Interviewer: A tryptophan stands out on a strand near the C-terminus of our target, a DUF6188 family protein from Intrasporangium.

The target sequence is: MIPSLSDKVLEIAKLDFALMLWTEDNWQITLAGDAVIRRPDHVAERVDTTAQEDQPPESVRALIGRKITGLSVSDRGDLTLSLDDIVIECPVGVDYESWQLNGPRGEIIVCGPGGRLTEWGPRRD

The starting minibinder, of 63 residues, is: MKRKRYLYFEVKKKSDGEPYSIAIEMDLETGEIDYIRVFKDPDKQETIEMNKEELKEILKQFF

Folding the sequences together gives this model.
């Protein structure tokens, strides 16, 4: 089951061979596929998820401080993350995993090649 | 508070080639690992959580 992350605030954003995002309460969103950031009055920006950059691009830095207003996964496995009027899309790939969601209680959801979802529940208490 | 970095990957057990998944949690700033889980069968939601000695034995089978 895809968690609702609505109202959580992105506190950290990195480009480390994936677009990696952390919320203030330790959810990690990892977008390793062909992620695209769509913002009002900007041309859609493809994130180079094959790169590692100590200073990520402005389009990635602009995500810090934004509140999540939606998270959805299509029937194919494509992930869409909404931050008010900013939309981040990560389509499913065929060769390697496209994205992961990791939660502070040890929740894991992984989208593997072709959109196969694997889900593990929280750690034992 | 402490921020965590999460890793998840699939491995094969050396003795029989059976697939397992490993989840690692670490300190985001220092890289210090503070939790490891080994998952046996993702389709059945089977999780192998273990004490320290059991974890040592399991890790030998992969590394």
């Amino acid at each position: 089951m895809i968690p609702s992350l609505s109202d959580k605030v992105l506190e950290i954003a990195k480009l480390d061979f994936a677009l990696m995002l952390w919320t203030e309460d330790n959810w990690q969103i990892t977008l390793a596929g062909d992620a695209v950031i769509r913002r009002p009055d900007h041309v859609a920006e493809r994130v180079d998820t094959t790169a590692q950059e100590d200073q990520p691009p402005e389009s990635v830095r602009a995500l810090i401080g934004r509140k999540i207003t939606g998270l959805s996964v299509s029937d194919r496995g494509d992930l869409t993350l909404s931050l008010d009027d900013i939309v981040i899309e990560c389509p499913v790939g065929v060769d390697y995993e496209s994205w992961q969601l990791n939660g502070p209680r040890g929740e894991i959801i992984v989208c593997g090649p072709g959109g196969r979802l694997t889900e593990w529940g929280p750690r034992r208490d | 508070m402490k921020r965590k970095r999460y890793l998840y990957f699939e491995v094969k057990k050396k003795s029989d080639g059976e697939p397992y998944s490993i989840a690692i949690e670490m300190d985001l700033e220092t890289g210090e690992i503070d939790y490891i889980r080994v998952f046996k069968d993702p389709d059945k939601q089977e999780t192998i959580e273990m004490n320290k000695e059991e974890l040592k034995e399991i890790l030998k089978q992969f590394f």

How do they meet?

Designer: That tryptophan, target W120, contacts the binder's Y8, F39, P42 and Q45. Nearby, binder R37 hydrogen-bonds to the backbone of target G106 and G121, while the binder's N-terminal stretch runs past target W22, N26 and Q28. Every structure and effect on binding here is computed, not measured.

Interviewer: Each mutant builds on the running best and is compared with it. Which way does binding move with F to L at position 39 and E to K at position 49?

Designer: Predicted binding improves, so both mutations carry forward. On the binder's third strand, L39 still rests on target W120 but gives up I108. K49 loses the glutamate's salt bridge and hydrogen bond to target R124. These losses don't explain the gain.

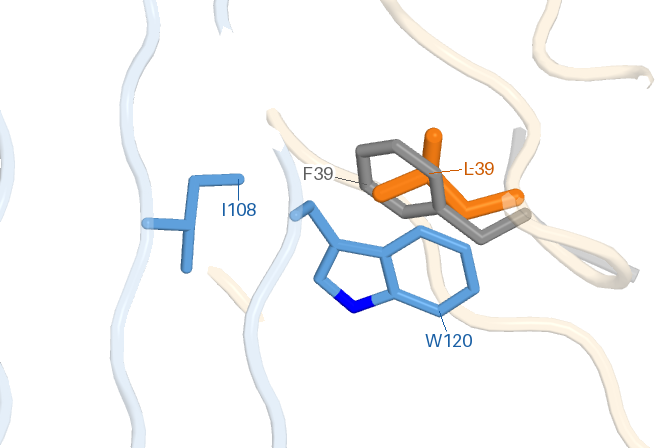
F to L at position 39 beside target I108 and W120, with the old side chain gray, the new one orange and target residues blue. These views use one predicted model apiece and draw its polar contacts as dashes; the text follows the consensus of the predictions, so the two can differ.

Interviewer: Would K to M at position 40 and Q to Y at position 45 tighten or loosen the grip?

Designer: Loosen it, in the prediction. Position 40 only grazes target W120 either way. On the fourth strand, Y45 replaces faint contacts with a hydrogen bond to the backbone of target P122, so a new bond is no guarantee of progress.

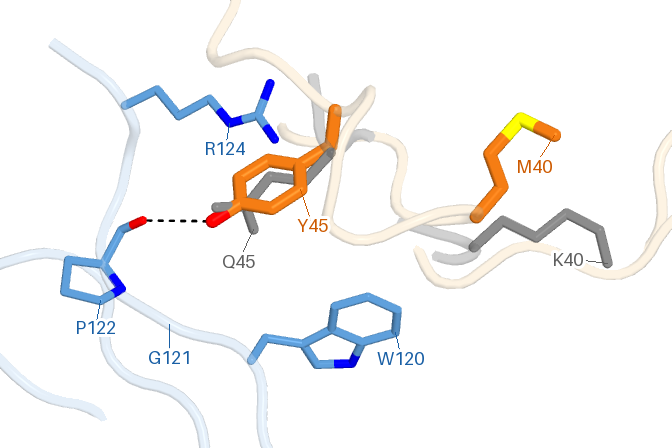
Q to Y at position 45 and K to M at position 40, with target W120, G121, P122 and R124.

Interviewer: With K to Y at position 4 and M to K at position 50, is the mutant going to bind worse?

Designer: No, it's predicted to bind better and becomes the running best. Position 4, on the first strand, shifts its backbone bonding from target W22 and N26 to Q28. Removing a positive charge near target R123 may help, though the mutations aren't separated. Position 50 makes no stable contact before or after.

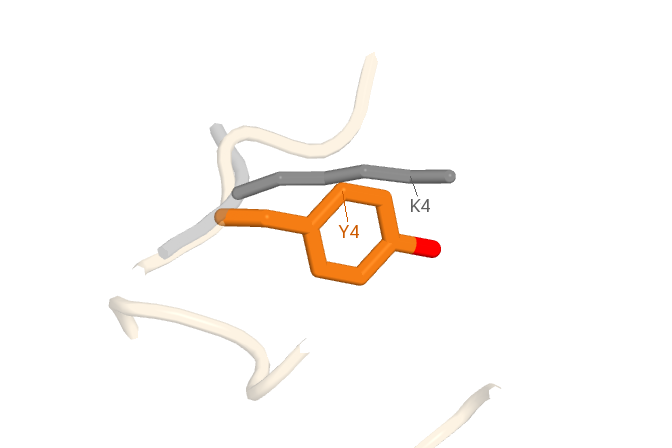
K to Y at position 4, with the old binder laid onto the new pose and no target residue close enough to draw.

Interviewer: Do R to E at position 3 and R to H at position 37 reduce the binder's hold?

Designer: Yes, the modelled hold is greatly reduced. The loop residue at position 3 switches its salt bridge from target E11 to K14. On the third strand, H37 lies against target I108 and W120 but loses the bonds to G106 and G121, perhaps because histidine lacks arginine's reach.

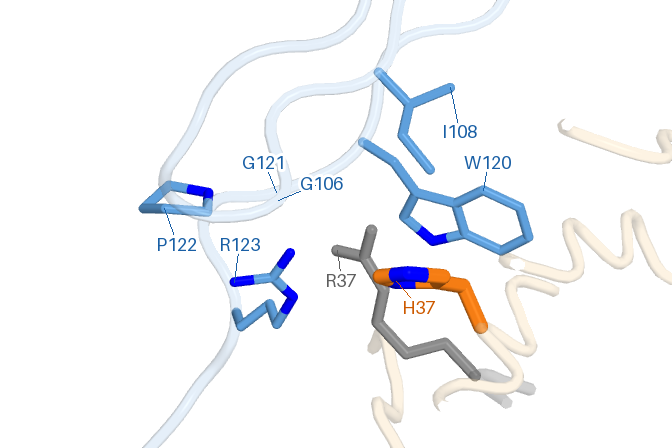
R to H at position 37, with target G106, I108, W120, G121 and R123.

Interviewer: Rate Y to F at position 6 together with R to K at position 37.

Designer: Very harmful, by prediction. Binder Y6 lies against target Q28 and N102. The mutant removes both its hydroxyl and R37's guanidinium, and has no reliable placement on the target, so I can't describe new contacts.

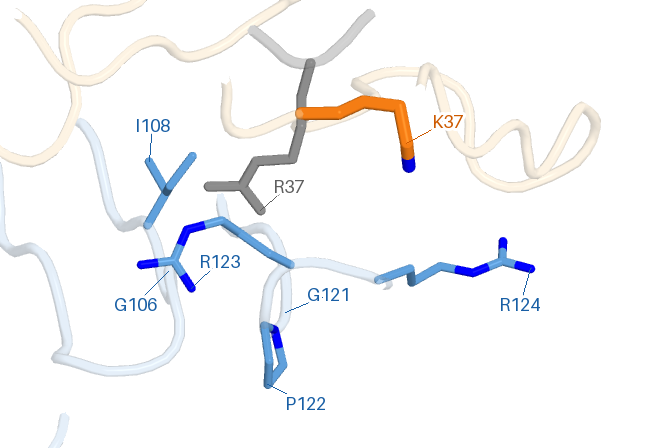
R to K at position 37, laid onto the earlier design's pose, with target G106, G121 and R123.

Interviewer: Is binding preserved with L to N at position 28 and R to K at position 37?

Designer: No, predicted binding falls sharply, again without a trustworthy pose. Binder L28, in a loop, covers target M20 and W22, a greasy patch that polar asparagine should suit poorly. The lysine is an equally plausible cause.

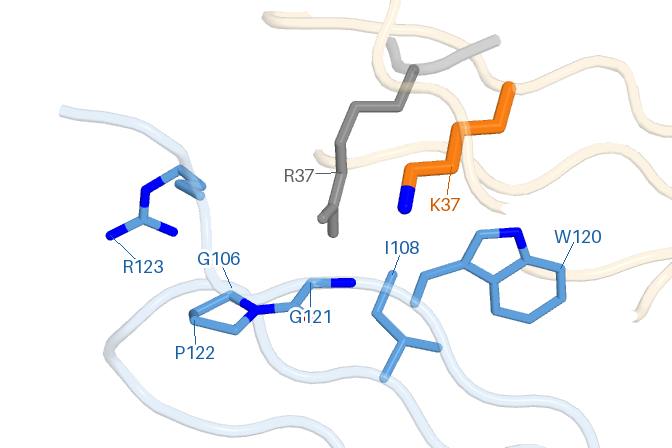
R to K at position 37, with target G106, W120, G121 and R123.

Interviewer: Which way does binding go with R to Y at position 5 and E to D at position 25?

Designer: It deteriorates in the model. Binder R5 makes a salt bridge and hydrogen bond with target D16, whereas Y5 leans on target K14, M20 and W22. On the second strand, the shorter D25 keeps the salt bridge to target R123 but loses the packing.

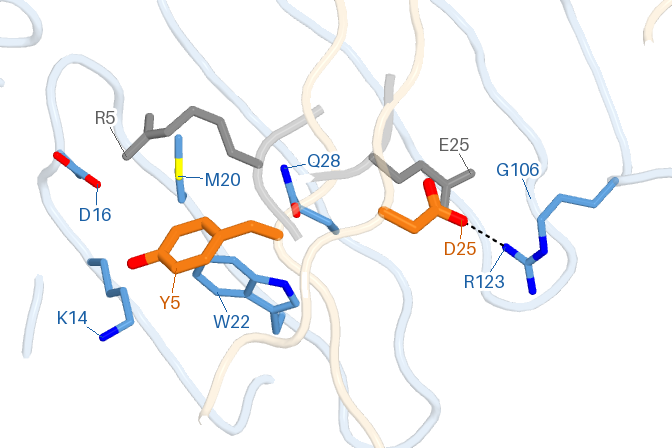
R to Y at position 5 and E to D at position 25, with target K14, D16, M20, W22 and R123.

Interviewer: Would R to Y at position 5, E to Q at position 10 and D to P at position 41 tighten or loosen the grip?

Designer: They're expected to loosen it. Y5 now hydrogen-bonds to target D16, and P41 settles against target W120. But neutral Y5 and Q10 lose the salt bridges to target D16 and R116 respectively. Both tyrosine mutants suggest that position 5 benefits from a positive charge.

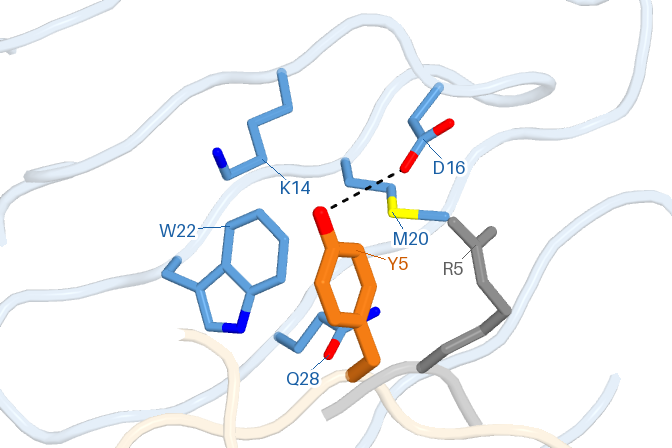
R to Y at position 5, with target D16, M20 and W22.

Interviewer: Is a mutant with K to E at position 2 and E to N at position 25 going to bind worse?

Designer: Yes, far worse in the prediction, with no dependable pose. K2 bonds to target N26 through its backbone, while E25 pairs with target R123. Asparagine can't supply that charge, though reversing the charge at position 2 could also matter.

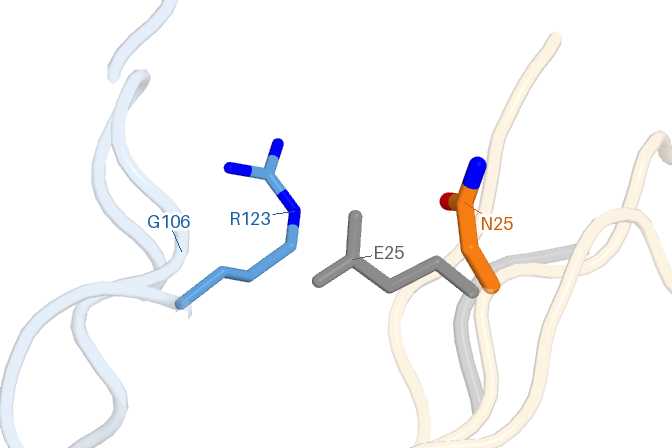
E to N at position 25, laid onto the earlier design's pose, with target G106 and R123.

Interviewer: Do Y to E at position 4 and L to Y at position 28 reduce the hold?

Designer: Yes, the computed hold is reduced. Y28 keeps target M20 and W22 and also reaches K14 and D16. However, E4 loses the backbone bond to target Q28, and binder R5 loses its bond to the backbone of target D16.

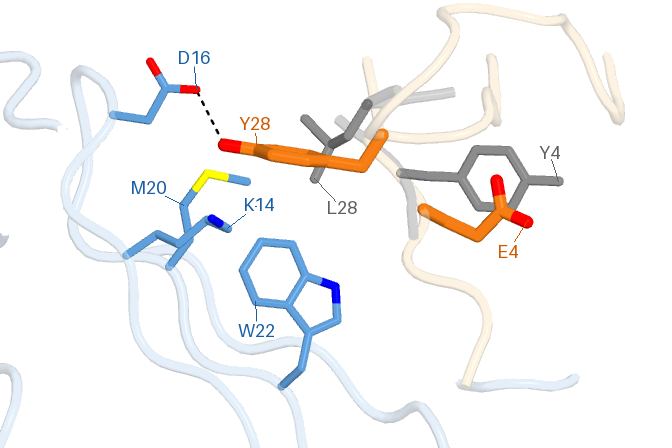
L to Y at position 28 and Y to E at position 4, with target K14, D16, M20 and W22.

Interviewer: Rate A to V at position 23 with Y to A at position 35.

Designer: Most likely neutral, by prediction, so the running best stays. On the second strand, the larger V23 reaches target I108 and W120. On the third, A35 gives up the tyrosine's contact with target R123. The two may cancel.

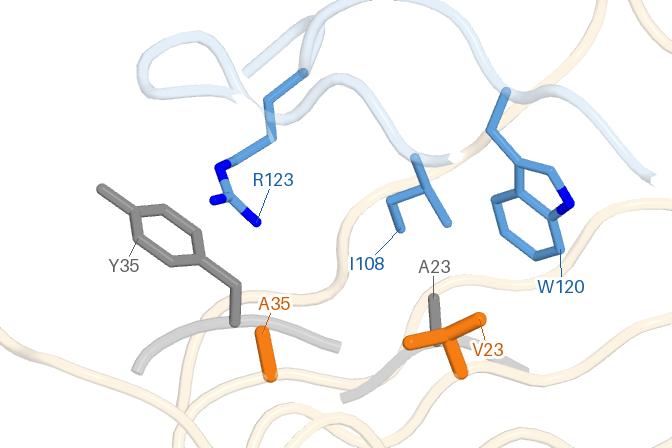
A to V at position 23 and Y to A at position 35, with target I108, W120 and R123.

Interviewer: Is binding preserved with L to F at position 28 and K to R at position 40?

Designer: No, it's predicted to drop. F28 keeps target W22 but trades M20 for I12 and K14, while position 40 remains peripheral. As in the Y28 mutant, binder R5 loses its bond to the backbone of target D16, so a ring may disturb this corner.

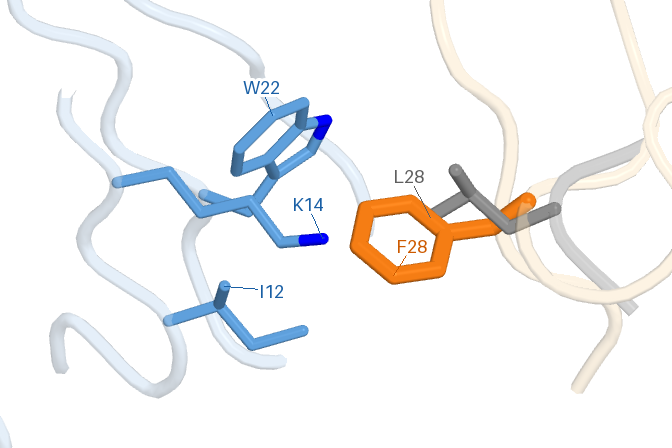
L to F at position 28, with the old binder laid onto the new pose, beside target I12, K14 and W22.

Interviewer: Which way does binding move with S to K at position 21 and Y to R at position 35?

Designer: Predicted binding improves, giving a new running best. On the second strand, S21 hardly reaches target W120, but the long lysine lies along it and hydrogen-bonds to target T118. R35 stays against target R123, despite their like charges, and adds a salt bridge to D125. Binder Y8 also moves its hydrogen bond from target W120 to T118. Either mutation could be responsible.

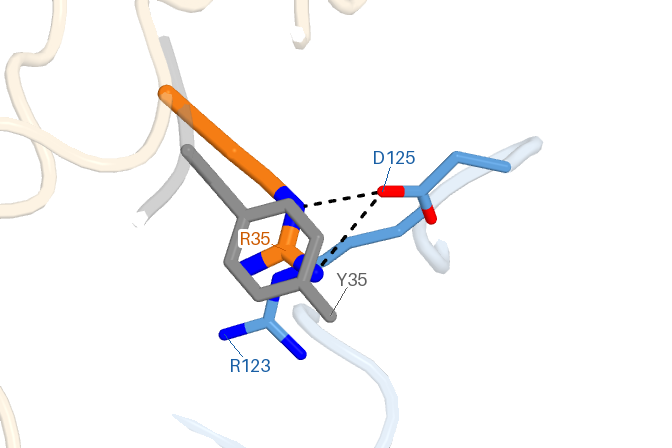
Y to R at position 35, with target R123 and D125.

Interviewer: Would M to I at position 1 and L to R at position 28 tighten or loosen the grip?

Designer: Loosen it greatly, in the model. I1 largely loses methionine's contact with target N26. R28 stays on target W22 and gains a salt bridge to E11, but binder Y4 and R5 lose hydrogen bonds to target Q28 and D16. That suggests the N-terminal stretch is displaced.

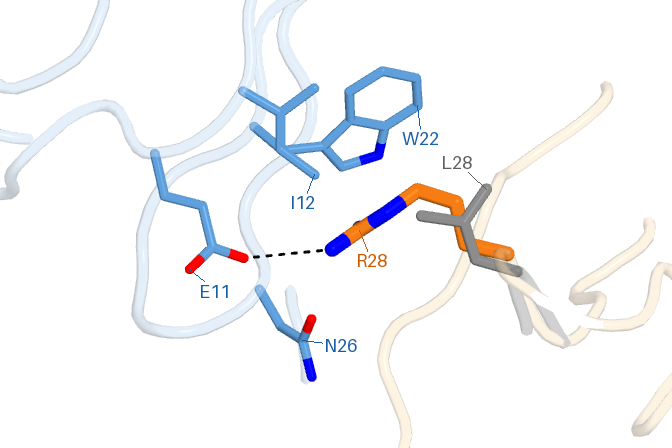
L to R at position 28, with the old binder laid onto the new pose, beside target E11, I12 and W22.

Interviewer: With Y to M at position 6 and R to K at position 37, is the mutant going to bind worse?

Designer: Yes, it's predicted to bind far worse. M6 keeps target Q28 and N102 but loses I108 and the tyrosine's hydrogen bond to R123. K37 bonds to target G106 but not G121, and leaves I108 and W120. Arginine's broad tip probably spans both glycines better, although position 37 never changes alone.

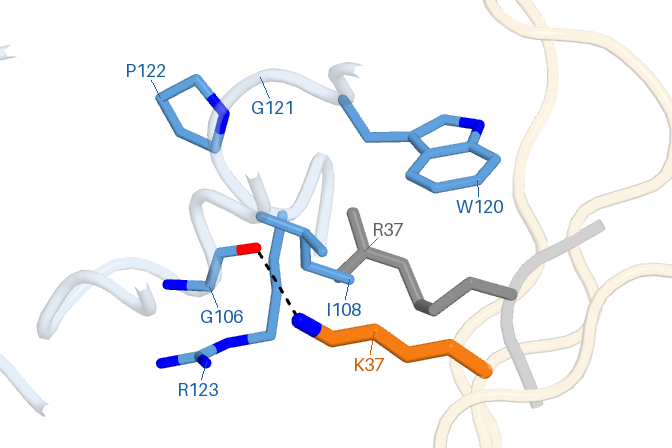
R to K at position 37, with target G106, I108, W120 and G121.

Interviewer: Do M to H at position 1 and Q to E at position 45 reduce the hold?

Designer: Yes, the expected hold is much weaker. H1 only brushes target N26. Q45 lies on target W120 and bonds to the backbone of G121, whereas E45 moves to R124. Glutamate's side chain can't donate a hydrogen bond, which may contribute.

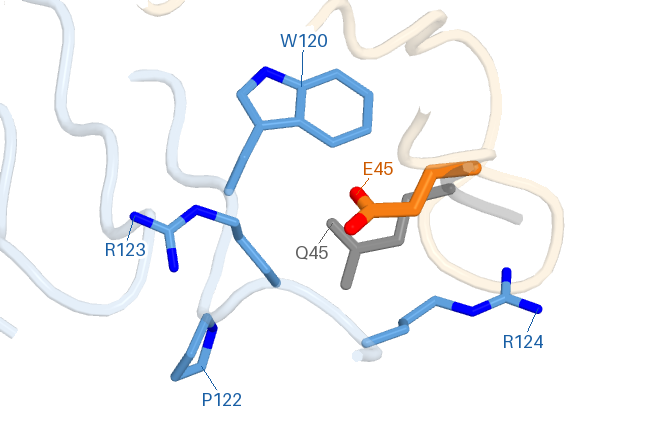
Q to E at position 45, with the old binder laid onto the new pose, beside target W120 and R124.

Interviewer: Rate K to R at position 13, V to A at position 38 and I to S at position 48.

Designer: Beneficial, by prediction, and all three carry forward. Positions 13 and 48 have no lasting target contact, and position 38 only skims target W120. Binder E46 takes over from Q45 against that tryptophan. The effect may be indirect, as the contacts don't explain it.

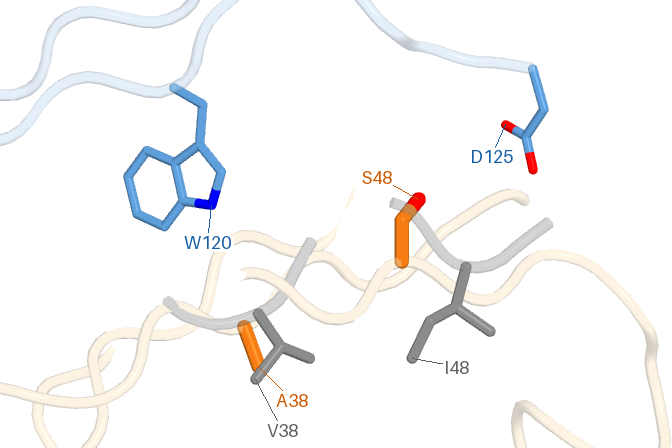
V to A at position 38 and I to S at position 48, with target W120 and D125.

Interviewer: Is binding preserved with Y to F at position 8, D to P at position 27 and I to V at position 36?

Designer: No, computed binding is greatly reduced. On the first strand, F8 keeps target V110 and W120 and gains Q100 and I108, but loses E97 and the hydrogen bond to T118. Positions 27 and 36 stay off the interface, though proline could strain the binder's second strand.

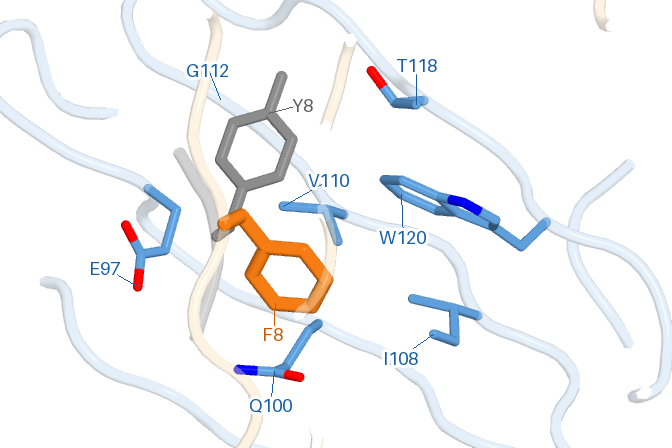
Y to F at position 8, with target E97, I108, V110, T118 and W120.

Interviewer: Which way does binding go with Y to F at position 8 and I to L at position 58?

Designer: It deteriorates in the prediction. F8 again loses target E97 and T118, and here W120 too. Position 58, in the helix, makes no stable target contact. The shared loss suggests that tyrosine's hydroxyl helps position the ring.

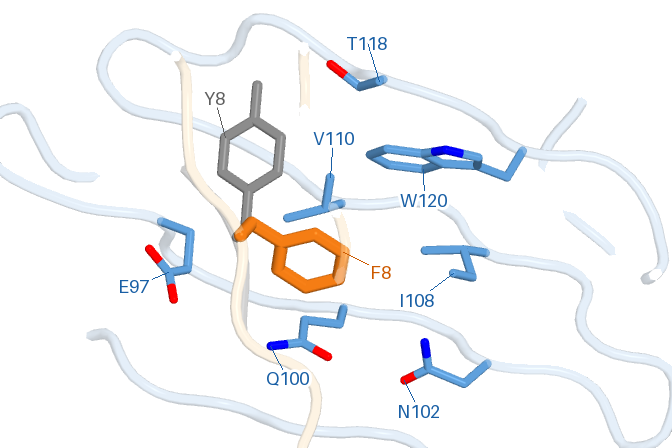
Y to F at position 8, with target E97, I108, V110, T118 and W120.

Interviewer: Which design comes out best overall?

Designer: The mutant that adds R13, A38 and S48 to Y4, K21, R35, L39, K49 and K50. It has a confidently modelled interface and is predicted to bind far better than the start.

Its sequence is: MKRYRYLYFEVKRKSDGEPYKIAIEMDLETGEIDRIRALKDPDKQETSKKNKEELKEILKQFF

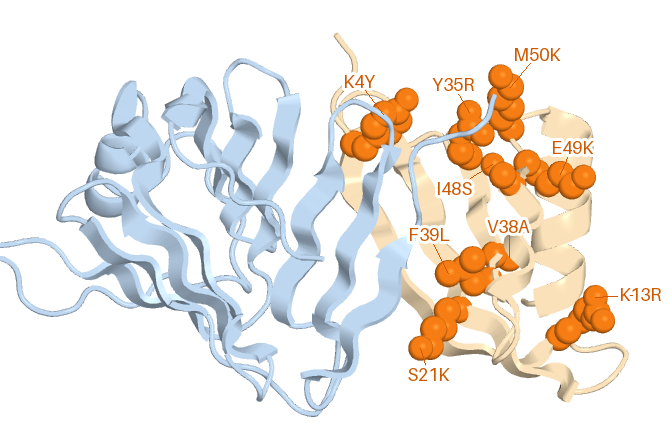
The final complex, with the target pale blue, the binder pale orange and side chains that differ from the start as orange spheres.

Interviewer: What does this target want from a binder?

Designer: Since mutations come in groups, individual preferences are inferences. The predictions favor surrounding target W120 with nonpolar surface, supplied by binder Y8, A23, L39 and the stem of K21. They favor arginine at position 37 to bridge the backbone of target G106 and G121, and tyrosines at positions 6 and 8, which combine packing with hydrogen bonds to target R123 and T118.

Around that center, they favor matched charges: binder R5 with target D16, binder E10 with target R116, binder E25 with target R123, and binder R35 with target D125. At the N-terminal side, they favor binder M1 against target N26, Y4 bonding through its backbone to target Q28, and a compact leucine at position 28 against target W22.

They argue against shortening R37, removing either hydroxyl at positions 6 and 8, neutralizing those charge pairs, or putting aromatic or polar side chains at position 28.